The target is apolipoprotein D from Labrus: MKAMQVISLTLLCVMAASAQMLRFGKCPKPPVQANFDSSRYVGKWYEIMKLPTQFQKGECGTATYSPKSPGVIGVLNRELLKDGSINFIVGSAKVKHPSEPAKLEVSFTDIPSPPGPYWVLSSDYETHSLVYGCSDFGLFRLEFAWILSREPTMSEETLQSMQSILSAAGVNPEKMVATNQDETYCAPMNQ

The starting design is a 65-residue minibinder: MRFYENMSKEEIEAEMAQLEAMKEMHSEELERVKGGDPELARKLENGIAYLQFMIDYLYREYINN

The site takes in a hydrophobic stretch of the target from D136 to L142, a more polar loop from P52 to E59, and part of the N-terminal segment. The binder meets it with two helices and its own N-terminal loop. Every structure and outcome here is a computational prediction, and none comes from an experiment. Each mutant is built on and compared with the reference, the best design up to that point.

The first mutant is K43L, in the binder's second helix. K43 forms a salt bridge with target D136 and lies against F137, though it is also near the like charge of target K26. The mutant is predicted to bind more weakly. Leucine still touches D136 but loses the salt bridge and the F137 contact, which probably outweighs any relief from repulsion.

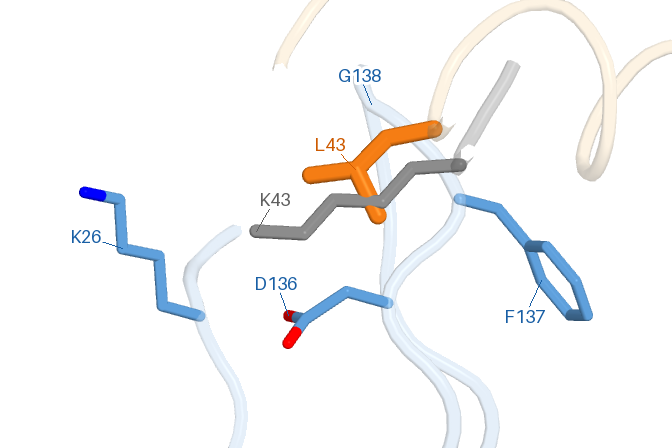
K43L near target K26, D136, F137 and G138, with the old side chain gray, the new one orange and target residues blue. Each close-up shows one of several predicted models, with close polar atoms joined by dashes; a bond that most other predictions lack is treated as absent in the text.

L40W, in the same helix, enlarges a leucine that only grazes target G138. Predicted binding is about the same. Tryptophan covers target G138 and L139, and binder H26 and K43 gain hydrogen bonds to that loop's backbone. However, the K43 salt bridge and binder E29's contact with L139 disappear, so gains and losses may cancel.

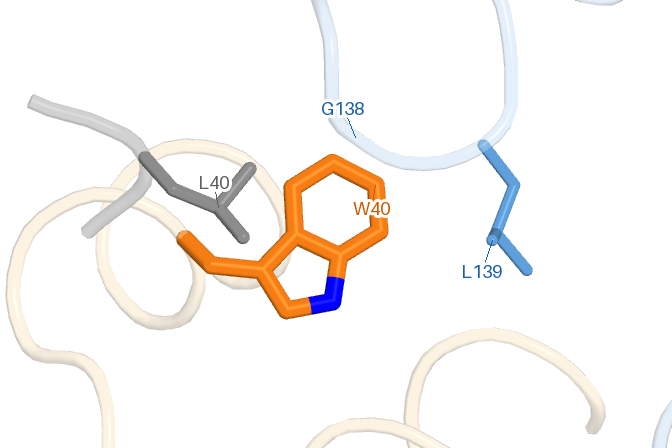
L40W beside target G138 and L139.

E28P replaces a first-helix glutamate that has no lasting contact with the target. The prediction is essentially unchanged. Proline makes no contact either, and although it usually strains a helix, no penalty shows here.

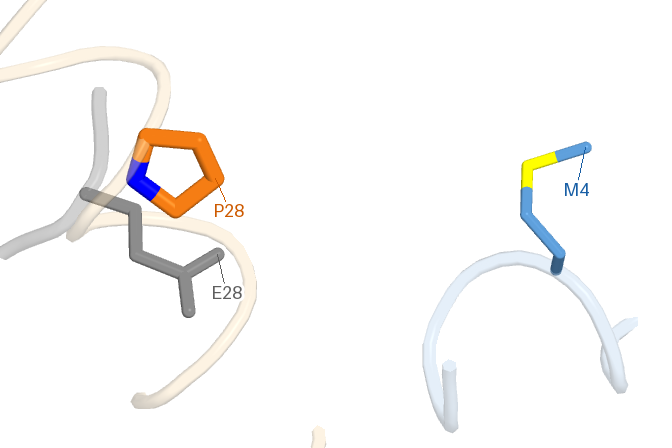
E28P with target M4.

F3W+E15K alters the binder's N-terminal loop, where F3 has no stable partner, and its first helix, where E15 brushes target S18. The pair is predicted to diminish binding. The binder settles differently, with W3 against target Q54 and K15 only skimming target M15 and A19. Either the larger ring or the charge reversal could be responsible.

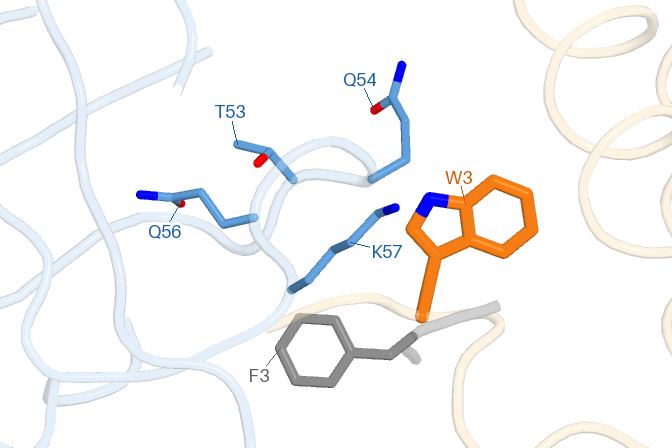
F3W near target T53, Q54, Q56 and K57.

E15F+E28A removes two first-helix glutamates, one lightly touching target S18 and the other free of the target. This mutant is predicted to bind more weakly. Neither new side chain finds a partner. The binder moves, losing the salt bridge from its E61 to target K57 and bringing its R2 near that lysine, a charge arrangement that may explain the decline.

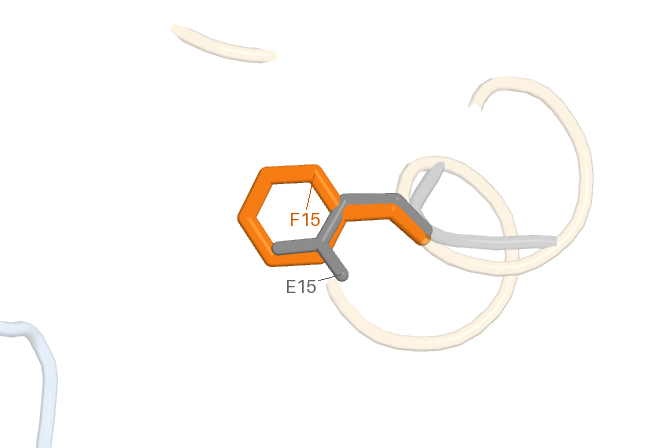
E15F, with the old binder laid onto the new pose and no target residue close enough to draw.

N46D puts a charge on a second-helix residue resting against target F137. It makes no clear difference to predicted binding. Aspartate keeps the contact, which suggests that shape matters more than charge here.

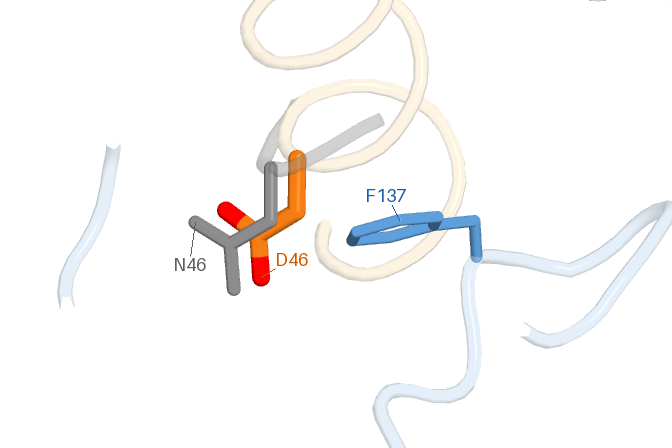
N46D beside target F137.

E29L changes a first-helix glutamate that leans on target L139. Binding is predicted to hold steady. Leucine keeps L139 and adds target M4, and binder Y4 gains a hydrogen bond to target Q54. Binder Y50 loses its own bond to Q54, so the result looks like an exchange of contacts.

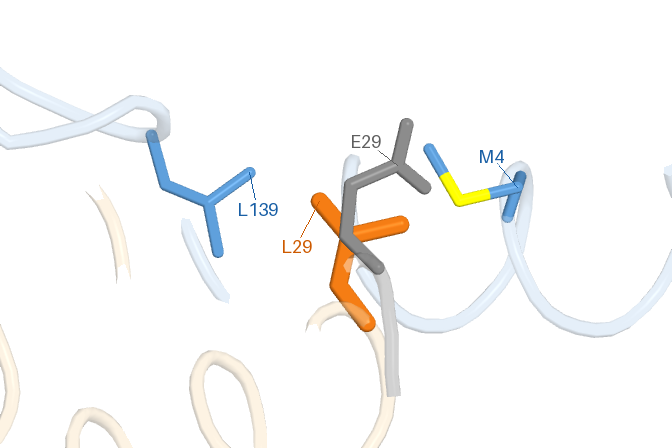
E29L with target M4 and L139.

H26N shortens a first-helix residue that sits against target L139 and F140. The mutation is predicted to boost binding, and this mutant becomes the reference. In an adjusted pose, asparagine keeps F140 and hydrogen-bonds to the backbone of target F137, while both it and binder L44 are now clear of L139. A small amide seems well suited to reaching the exposed backbone of this otherwise greasy loop.

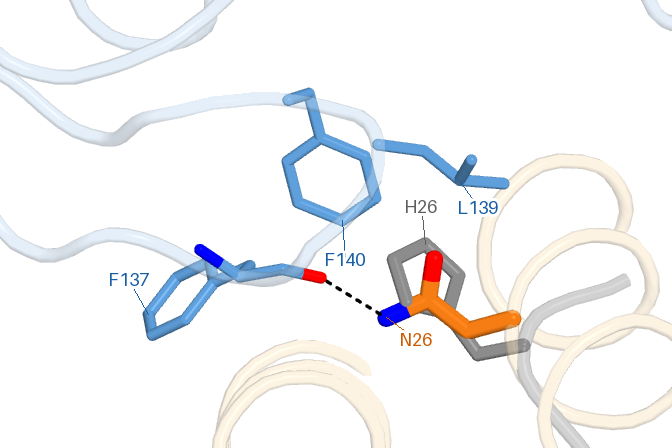
H26N with target F137, L139 and F140.

M1S+A21G changes the binder's first residue, in glancing contact with target S18, A19, P52 and K175, and a first-helix alanine with no steady partner. Predicted binding stays level. The binder repositions, S1 hydrogen-bonds to the backbone of target T53 and Q54, and binder R2 pairs with target E59. R2 also approaches target K50, and glycine tends to loosen helices, either of which could offset the new bonds.

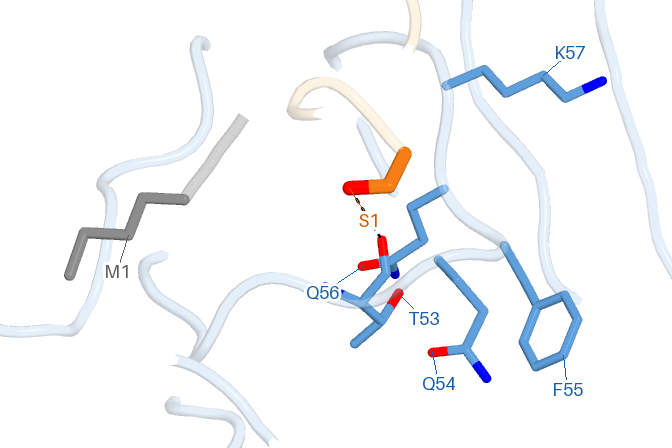
M1S near target T53, Q54, F55, Q56 and K57, with the old binder laid onto the new pose.

L19Y+K43R replaces a first-helix leucine at the edge of target L22, along with the lysine that pairs with target D136 and touches F137. Together they are predicted to diminish binding. Y19 rests on L22, and R43 makes a backbone hydrogen bond with target G138. Despite keeping the positive charge, arginine loses the salt bridge and the F137 contact. That is a plausible cause, though L19Y may contribute.

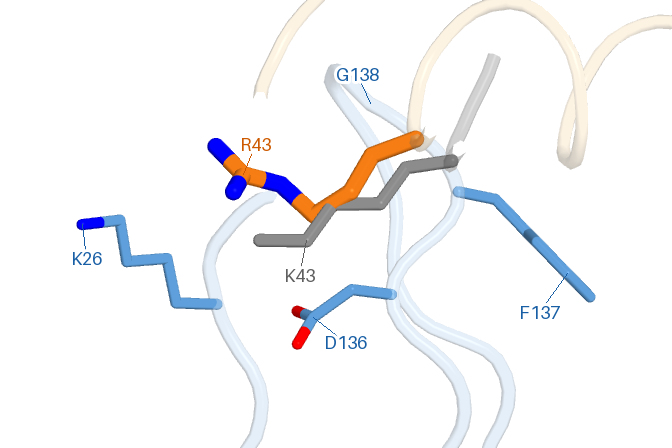
K43R near target K26, D136, F137 and G138.

K43L is next made in the reference carrying N26, where the lysine still engages target D136 and F137. It is predicted to bind more weakly here too. The binder shifts, L43 is left with a backbone hydrogen bond to target G138, and binder N46 comes away from F137. Lysine appears to supply both a charge for the aspartate and a flexible stem for the aromatic ring.

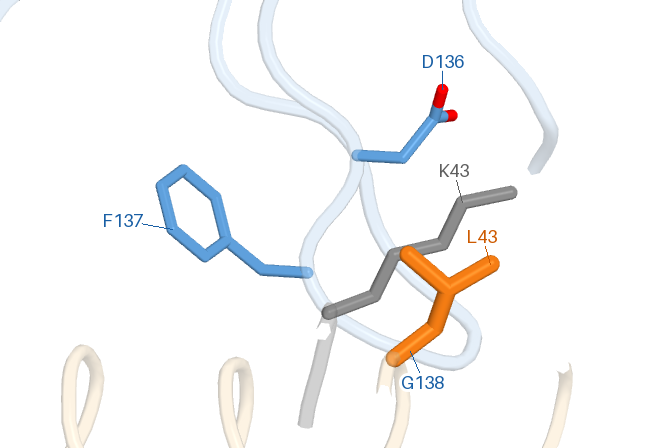
K43L with target D136, F137 and G138.

F3L+Q18F swaps a loop phenylalanine now touching target Q56 and a first-helix glutamine touching target M15. The predicted effect is negligible. In a new pose, L3 meets target A17, M21 and P52, while F18 spreads over the target's N-terminal segment, including L9, L12 and A16. The contacts do not explain why so much added packing brings no gain.

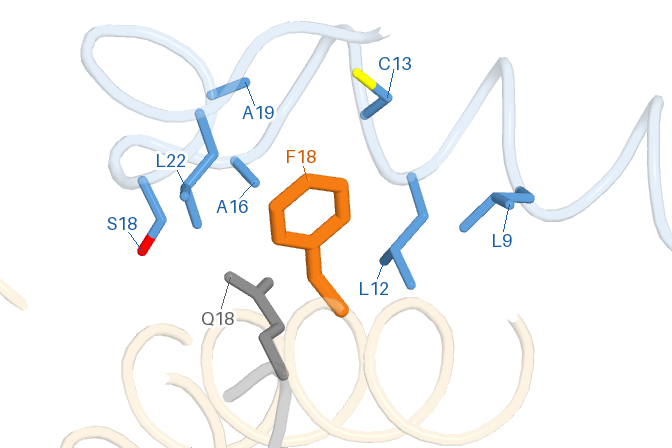
Q18F among target L9, L12, C13, A16, S18, A19 and L22.

E28Y places an aromatic ring at a first-helix position where glutamate makes no regular contact. Predicted binding is little altered. Tyrosine also fails to engage the target, so this position probably lies outside the interface.

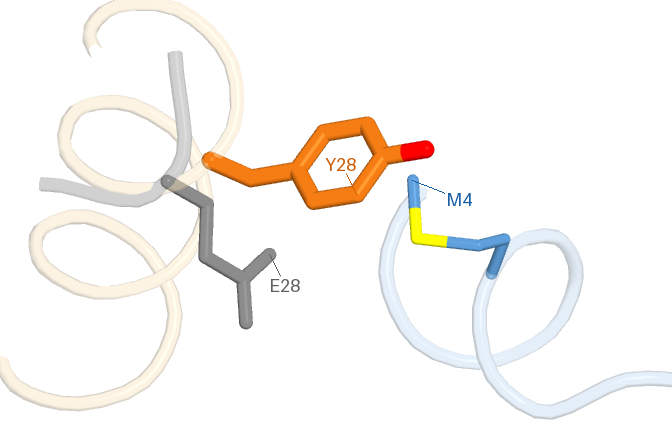
E28Y with target M4.

R2G+F3L changes two neighbors in the binder's N-terminal loop, an arginine with no consistent partner and the phenylalanine against target Q56. The mutant is predicted to bind more tightly and takes over as the reference. G2 makes a backbone-to-backbone hydrogen bond with target K57, and L3 nestles among target A19, Q20, P52 and T53. Binder M1, E15 and Q18 add hydrogen bonds to target E59, A19 and S18, respectively. Glycine's flexibility and leucine's smaller size may let the loop lie closer. Neither mutation is tested alone, so the credit belongs to the pair.

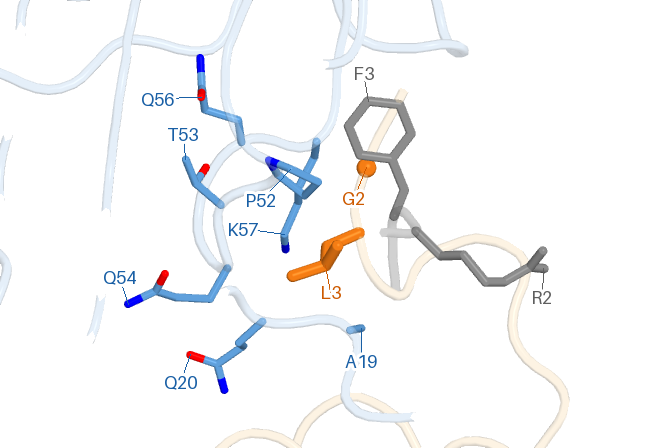
R2G+F3L with target A19, Q20, P52, T53, Q54, Q56 and K57.

M1S+M25A trims two binder methionines. M1 touches target K82 and bonds to E59 through its backbone, while M25, in the first helix, lies against target F24 and F140. Binding is predicted to be comparable. S1 keeps the E59 bond, which needs no particular side chain. A25 only skims target L139 and F140, hinting that the lost packing is dispensable.

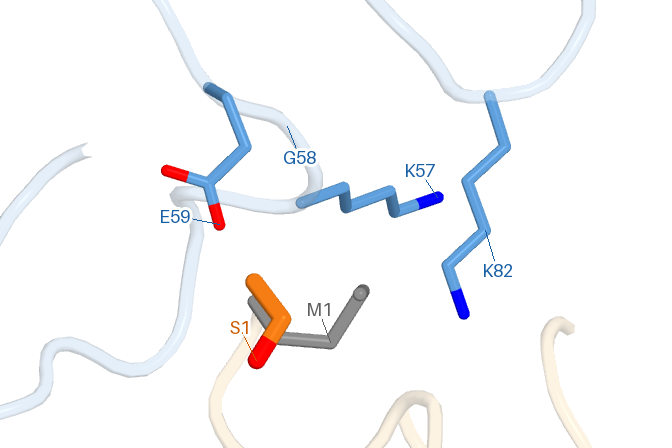
M1S near target K57, G58, E59 and K82.

Y57M replaces a second-helix tyrosine that makes only slight contact with target Q54 and K57. The change is predicted to diminish binding. Methionine settles against Q54, but binder G2 loses its bond to K57 and binder L3 leaves target A19 and Q20. The tyrosine may act indirectly, helping to hold the binder's N-terminal loop in place.

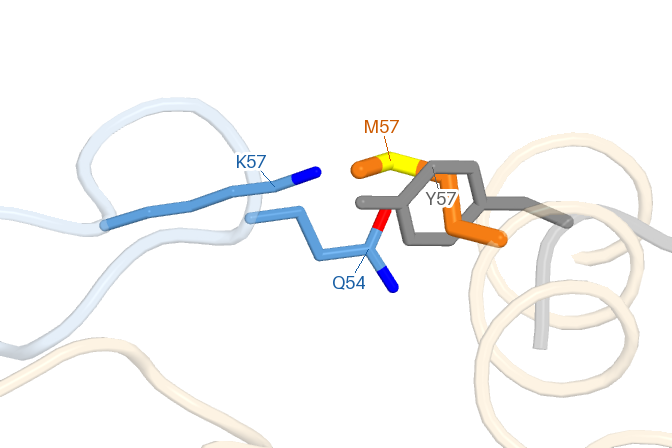
Y57M beside target Q54 and K57.

E5D+F53Y shortens a loop glutamate resting on target K57 and adds a hydroxyl to a second-helix phenylalanine resting on target F55. The prediction hardly moves. Both new residues lose steady contact, and binder M1 trades its bond to target E59 for a backbone bond with K57. The loop's continued hold on the target may compensate.

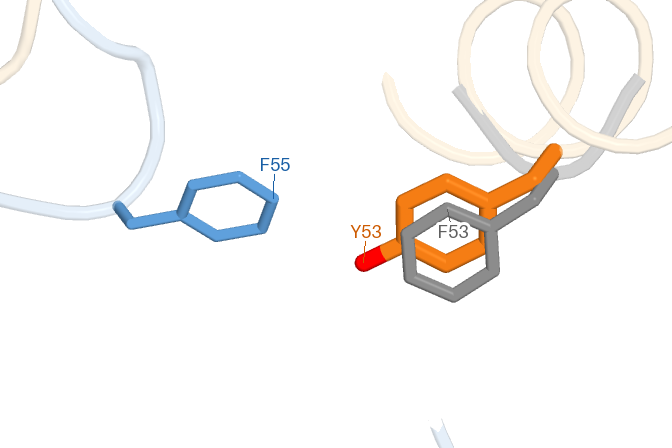
F53Y with target F55.

E5R+L44F reverses the charge of the binder glutamate beside target K57 and enlarges a second-helix leucine that touches target G138. This combination is predicted to bind more weakly. F44 extends to target L139, but R5 sits near the positive target K82, and binder M1 and G2 lose their backbone bonds to the target. Repulsion may dislodge the loop, although the two mutations cannot be separated.

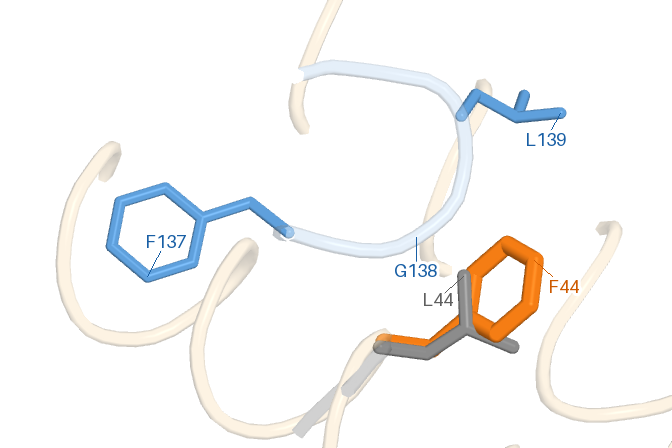
L44F near target F137, G138 and L139.

The best design overall carries R2G+F3L+H26N. It has a confidently modelled interface and is predicted to bind far more tightly than the start: MGLYENMSKEEIEAEMAQLEAMKEMNSEELERVKGGDPELARKLENGIAYLQFMIDYLYREYINN

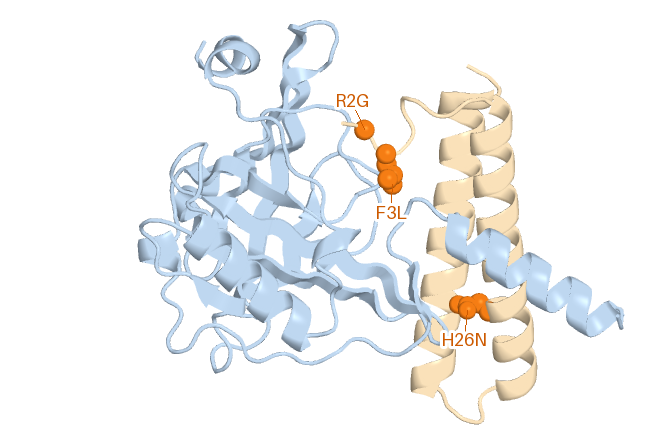
The final complex, with the target pale blue, the binder pale orange and side chains that differ from the start as orange spheres.

The predictions favor a binder that holds both target loops with well-placed polar contacts. At the hydrophobic loop, they favor asparagine at binder position 26, bonded to the backbone of target F137, and lysine at 43, paired with target D136. Binder M22 covers target M15, L22 and F140, and binder Y50 spans the site, touching target F137 and L142 and hydrogen-bonding to Q20 and Q54, though neither is tested by mutation. At the polar loop, the preference is for glycine at 2 together with leucine at 3, close backbone contact with target K57 and E59, and tyrosine retained at binder position 57.

Binder positions 1, 25, 28, 29 and 46 appear tolerant of the changes tried, and extra bulk at 18 or 40 brings no predicted gain. The predictions argue against replacing binder K43, against placing positive residues near target K57 or K82, and against changes that unseat the binder's N-terminal loop.